The target is HA275_00930, a UPF0146 family protein from a Halobacteriales archaeon; the sequence used may be a single domain of it. The site spans a basic patch, neighboring strands, and a loop and helix bearing both acidic and hydrophobic side chains. The binder is an antibody Fv.

Target sequence: MHSDSTTSLLSILRPFKRLVEVGIGSRFDVAHSLSENRIIVATDIHQCNPPDGVQFVLDDICDPLLDLYSKADIIYALNLPPELHQPTLNVALQVKSKFLFTTLGNDFPEIPVRIETTPGETIYWALE

Starting binder: VH: EVQLVESGGVVVQPGGSLRLSCAASGFTFGFHFMSWVRQAPGKGLEWVSLIFTSRPETYYADSVKGRFTISRDNSKNSLYLQMSSLRAEDTALYYCASDPFFIKPNDDNNKDVWGKGTTVTVSS VL: DIQMTQSPSSLSASVGDRVTITCQASQVISLLLNWYQQKPGKAPKLLIYDADDLFTGVPSRFSGSGSGTDFTFTISSLQPEDIATYYCQQNFDLKYTFGPGTKVDIK

All structures and outcomes here are computed predictions, not measurements. Binder residues are labeled HC (heavy chain) or LC (light chain), and unlabeled residues belong to the target. Numbering is sequential along each chain.

Initially, the HC loops cover Leu65, Asp67, Leu68, Ser70 and Lys71, while the LC meets Lys17, Arg18 and the surface around Ile39 and Gln55. Each variant is built from, and compared with, the best design so far, called the incumbent.

The first variant, HC Lys104Met, is a far poorer predicted binder. The original CDR-H3 lysine rests against Ser70 and Lys71. Methionine is similarly long and flexible but has no charged amino group, which suggests that shape alone is insufficient. The variant yields no reliable complex in which to check this.

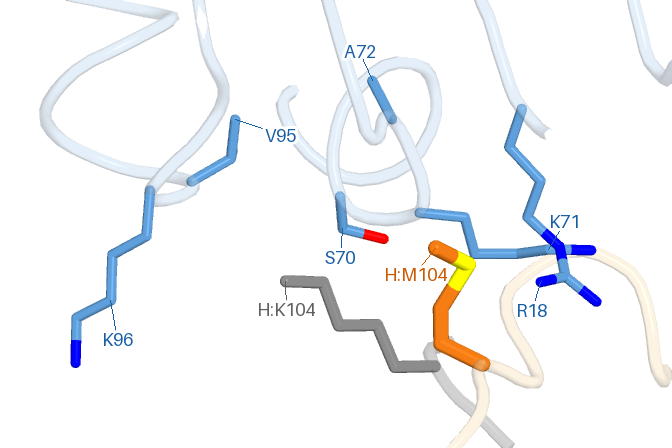
HC Lys104Met, laid onto the incumbent's pose near Ser70 and Lys71, with the old side chain gray, the new one orange and target residues blue. Only one of the repeated predictions is pictured each time, with dashes for its possible hydrogen bonds; some don't hold up in repeat predictions, and the text doesn't count them.

LC Leu31Trp, in CDR-L1, also makes a much poorer predicted binder. Leucine nestles among Lys17, Asn37, Arg38 and Ile39. With tryptophan the binding mode becomes uncertain, plausibly because the rigid indole is too bulky for that space.

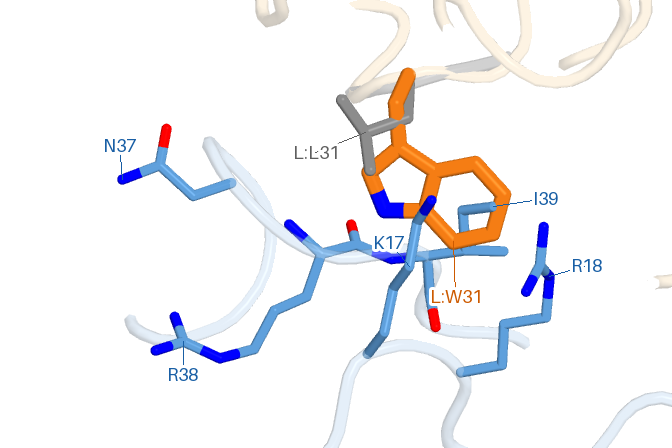
LC Leu31Trp, laid onto the incumbent's pose beside Lys17, Asn37, Arg38 and Ile39.

With HC Arg55Gln, the design is a far poorer predicted binder. This CDR-H2 arginine forms a salt bridge with Asp59, hydrogen-bonds to the Leu58 backbone and lies against Leu65. Glutamine is shorter and neutral, so it probably cannot serve this acidic stretch, although its placement is not reliably predicted.

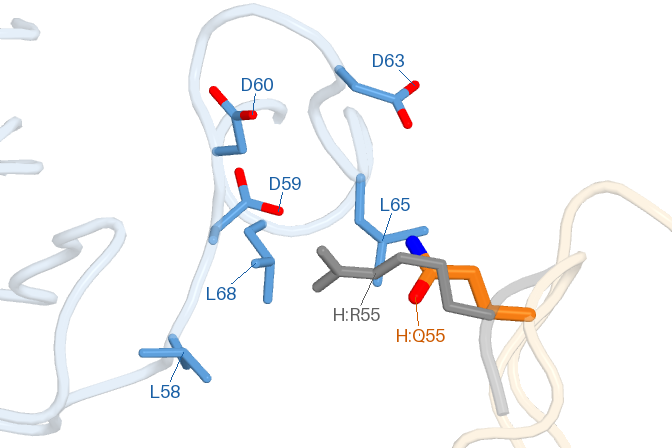
HC Arg55Gln with Leu58, Asp59, Asp63 and Leu65.

LC Asp50Lys gives a much poorer predicted binder. The CDR-L2 aspartate sits against Ile39 and forms salt bridges with Arg18 and Lys71. Reversing its charge would be expected to turn attraction into repulsion, and no dependable pose emerges.

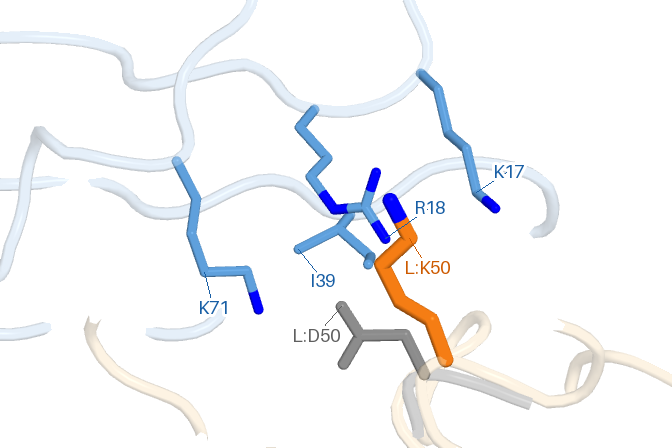
LC Asp50Lys, laid onto the incumbent's pose among Lys17, Arg18, Ile39 and Lys71.

Combining HC Phe102Leu with LC Asp50Glu produces a far poorer predicted binder. The CDR-H3 phenylalanine lies against Leu68 and bonds through its backbone to Ser70. Leucine removes the ring, while glutamate extends the acid that pairs with Arg18 and Lys71. The resulting pose is uncertain, and either change could be responsible.

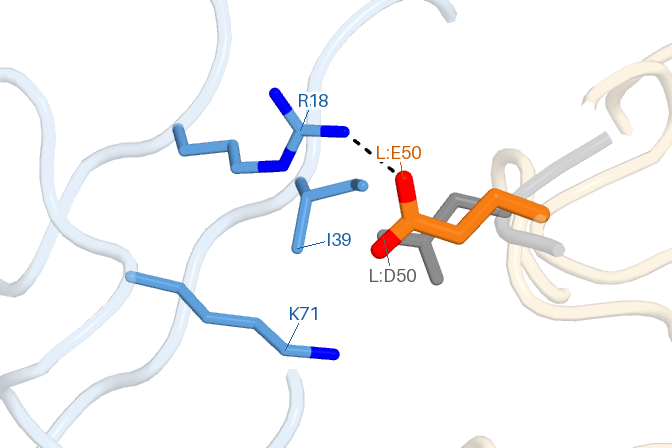
LC Asp50Glu with Arg18, Ile39 and Lys71.

LC Leu32Asn is a better predicted binder and becomes the incumbent. In CDR-L1, the leucine contacts Ile39 and Gln55, whereas asparagine only grazes Ile39. The backbone hydrogen bond from LC Asn91 to Gln55 also disappears. A polar residue may be easier to accommodate here, but the contacts do not explain the gain.

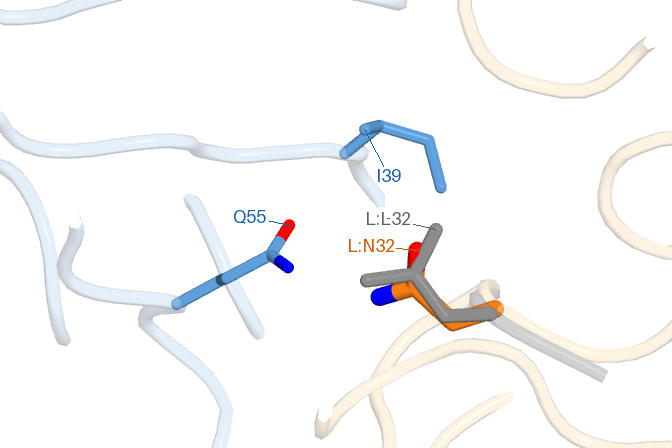
LC Leu32Asn beside Ile39 and Gln55.

The next variant pairs HC Glu57Val with HC Phe101Trp. It is a better predicted binder, and both changes are kept. In CDR-H2, valine replaces an acid with no consistent target contact and settles against Leu65. In CDR-H3, phenylalanine bonds through its backbone to Lys71; tryptophan instead reaches Val41 and hydrogen-bonds to the Asp67 backbone, as its indole NH allows.

The neighbors adjust as well. HC Arg55 trades Asp59 for Asp63, HC Phe52 gains Leu68, and HC Thr53 adds a backbone bond to Asp67, while HC Phe33 leaves Leu65 and HC Phe102 loses its bond to Ser70. Better hydrophobic coverage is a reasonable explanation, though neither change can take sole credit.

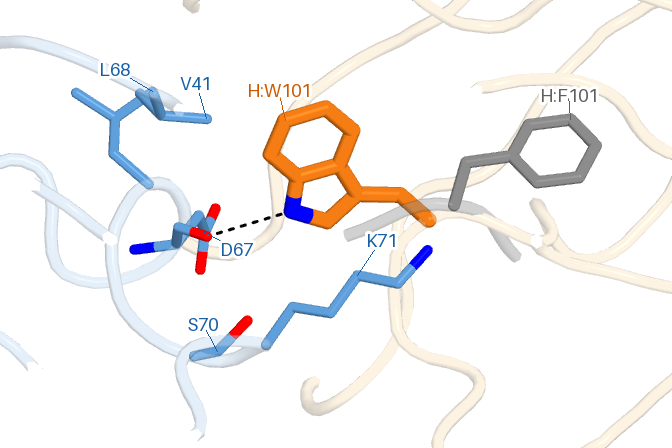
HC Phe101Trp with Val41, Asp67, Leu68, Ser70 and Lys71.

HC Trp101Phe together with LC Val28Ala yields a poorer predicted binder. Phenylalanine recovers the backbone bond to Lys71 but gives up Val41 and the Asp67 backbone. Its neighbor HC Phe102 regains a bond to Ser70 while losing packing against Asp67 and Ser70. In CDR-L1, alanine touches the target's Asp52 just as valine does. This pattern hints that the indole matters, without excluding a cost from alanine.

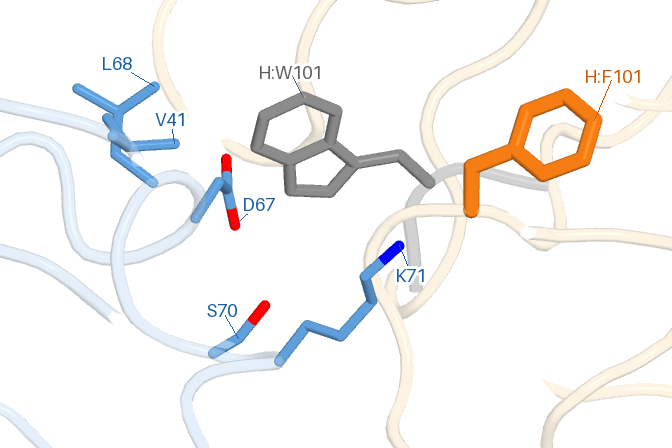
HC Trp101Phe with Val41, Asp67, Leu68, Ser70 and Lys71.

HC Lys104Tyr is a far poorer predicted binder. In the current incumbent, lysine hydrogen-bonds to the Ser70 backbone and rests on Lys71. Tyrosine touches both residues but lacks that bond, and HC Thr53, HC Val57 and HC Phe102 each lose a contact. Taken with the methionine result, this suggests a role for the amino group at the end of a flexible chain.

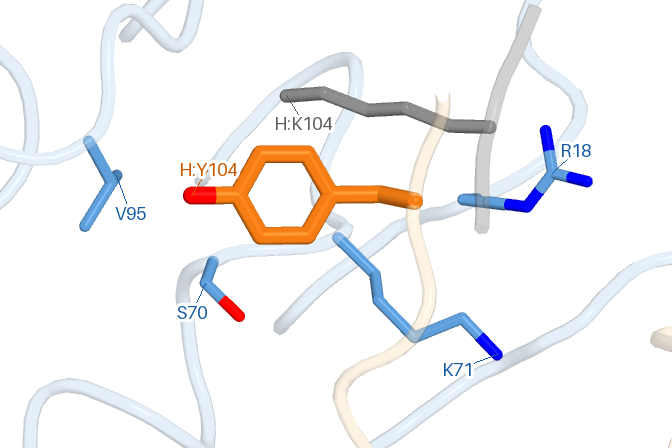
HC Lys104Tyr near Arg18, Ser70, Lys71 and Val95.

Made on its own, LC Asp50Glu gives a poorer predicted binder. Glutamate preserves the salt bridges with Arg18 and Lys71, and replaces aspartate's backbone hydrogen bond to Lys17 with a salt bridge. Meanwhile LC Asn32 loses touch with Ile39. The extra methylene probably disturbs a close fit, so an added charge pair need not help.

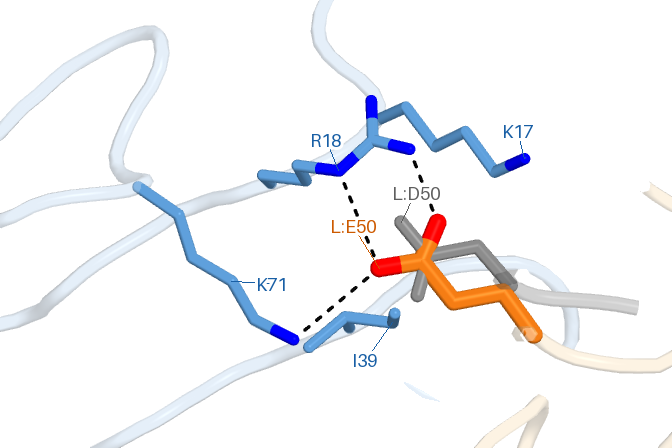
LC Asp50Glu among Lys17, Arg18, Ile39 and Lys71.

HC Thr53Ser is neither a better nor a poorer predicted binder to any clear degree, and threonine stays. Both residues hydrogen-bond to Asp67 from CDR-H2, through side chain and backbone. Serine loses the packing against Asp67, and HC Arg55 loses a bond to the Pro64 backbone. The shared hydroxyl appears to matter more than threonine's methyl group.

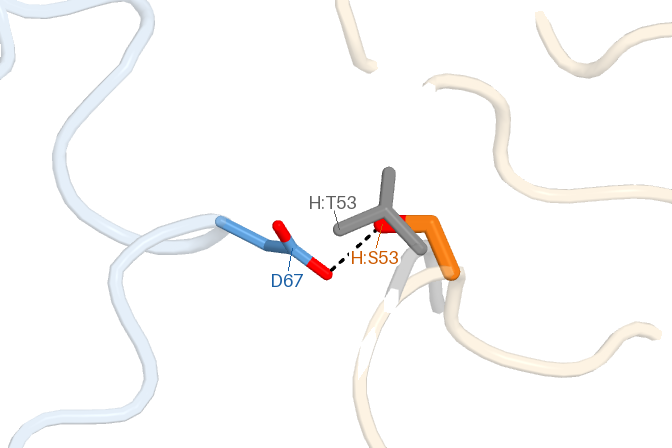
HC Thr53Ser beside Asp67.

HC Phe33Met makes a better predicted binder and takes over as incumbent. The old and new CDR-H1 side chains both lie against Asp67, so the contacts offer no clear reason. Flexible methionine may fit beside the carboxylate more easily than a rigid ring.

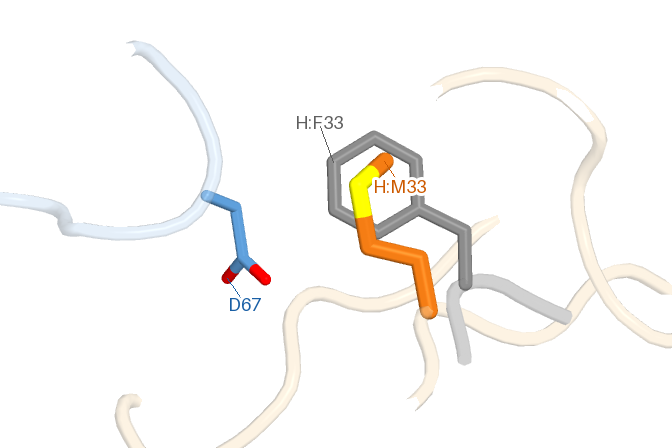
HC Phe33Met beside Asp67.

A variant carrying HC Met33Tyr and HC Ser54Asp is a much poorer predicted binder. Tyrosine keeps methionine's contact with Asp67 and adds a hydrogen bond to its backbone. In CDR-H2, serine has no persistent partner, whereas the new aspartate brushes Asp67. Repulsion between the acids, the return of a ring, or both could outweigh the new bond.

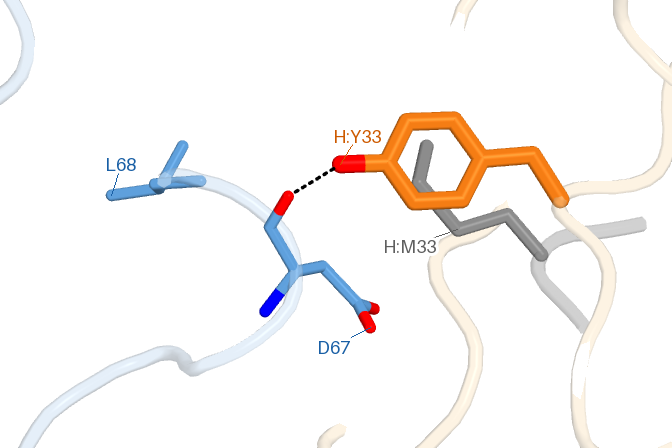
HC Met33Tyr with Asp67 and Leu68.

LC Asp50Leu with LC Asp93Glu results in a far poorer predicted binder. LC Asp50 bonds to Lys17 and pairs with Arg18 and Lys71, whereas LC Asp93, in CDR-L3, only skims Gln55. No trustworthy pose remains. Placing neutral leucine in the basic patch is the likelier cause, though the changes are not separated.

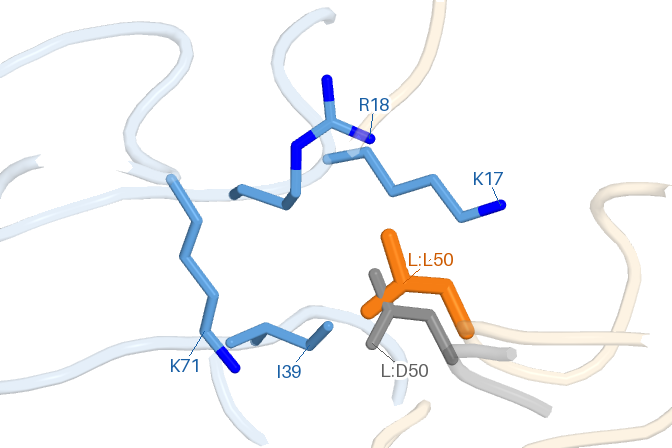
LC Asp50Leu among Lys17, Arg18, Ile39 and Lys71.

HC Phe102Thr with LC Ser30Gly is a better predicted binder, and both changes are adopted. By now the phenylalanine makes only glancing contact with Ser70, while the smaller threonine fits against both Asp67 and Ser70. In CDR-L1, glycine surrenders serine's hydrogen bonds to the Ser35 and Gly53 backbones and lightly touches Ser35, Glu36 and Arg38.

Nearby, HC Ile103 gains a backbone bond to Lys71, and LC Leu31 pairs backbone to backbone with Arg38. The framework residue LC Ser67 loses its bond to Glu36 but now packs against Asn37. Smaller side chains may let both loops sit closer, although their separate contributions are unknown.

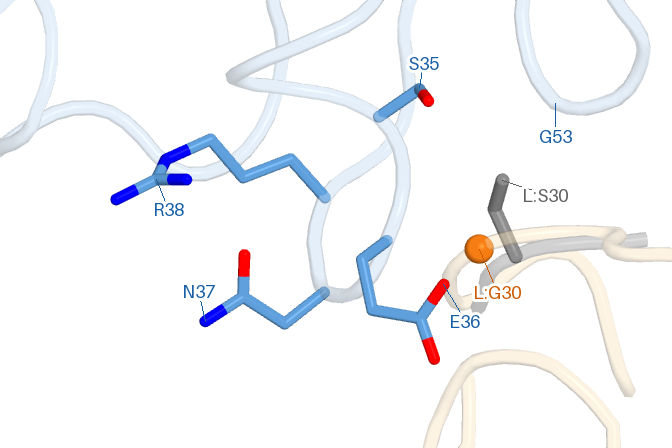
LC Ser30Gly with Ser35, Glu36, Asn37, Arg38 and Gly53.

This design is the best overall and a far better predicted binder than the starting one, with a confidently modeled interface. It carries HC Phe33Met, HC Glu57Val, HC Phe101Trp, HC Phe102Thr, LC Ser30Gly and LC Leu32Asn.

Final binder: VH: EVQLVESGGVVVQPGGSLRLSCAASGFTFGFHMMSWVRQAPGKGLEWVSLIFTSRPVTYYADSVKGRFTISRDNSKNSLYLQMSSLRAEDTALYYCASDPWTIKPNDDNNKDVWGKGTTVTVSS VL: DIQMTQSPSSLSASVGDRVTITCQASQVIGLNLNWYQQKPGKAPKLLIYDADDLFTGVPSRFSGSGSGTDFTFTISSLQPEDIATYYCQQNFDLKYTFGPGTKVDIK

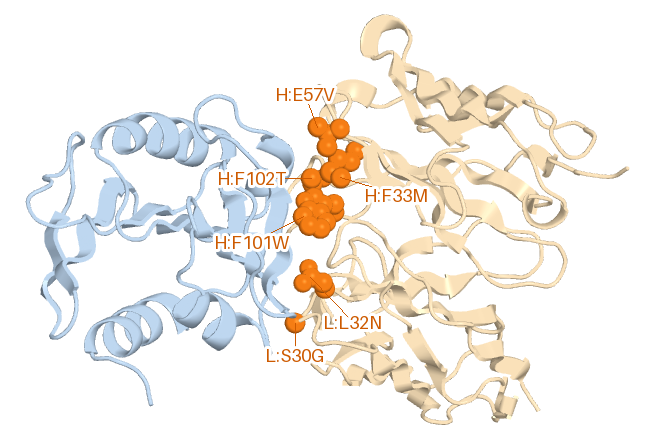
The whole final complex, with the target pale blue, the binder pale orange and the side chains that differ from the start as orange spheres.

Against this target, the predictions favor a short acid at LC 50 for the basic patch of Lys17, Arg18 and Lys71, with LC Asp52 and LC Asp53 supplying further salt bridges. They favor arginine at HC 55 for the acidic loop, lysine at HC 104 for the Ser70 backbone, and leucine at LC 31 beside Ile39. Around Asp67, they prefer a small hydroxyl side chain at HC 53 and methionine at HC 33, while asparagine outperforms leucine at LC 32. Hydrophobic cover for Leu65 and Val41 from HC Val57 and HC Trp101, and small residues at HC 102 and LC 30, are supported only as pairs.

The predictions disfavor lengthening, neutralizing or reversing the acid at LC 50, removing the charge at HC 55 or HC 104, and crowding LC 31 with a large ring. More tentatively, they also argue against an aromatic ring or another acid beside Asp67 at HC 33 and HC 54.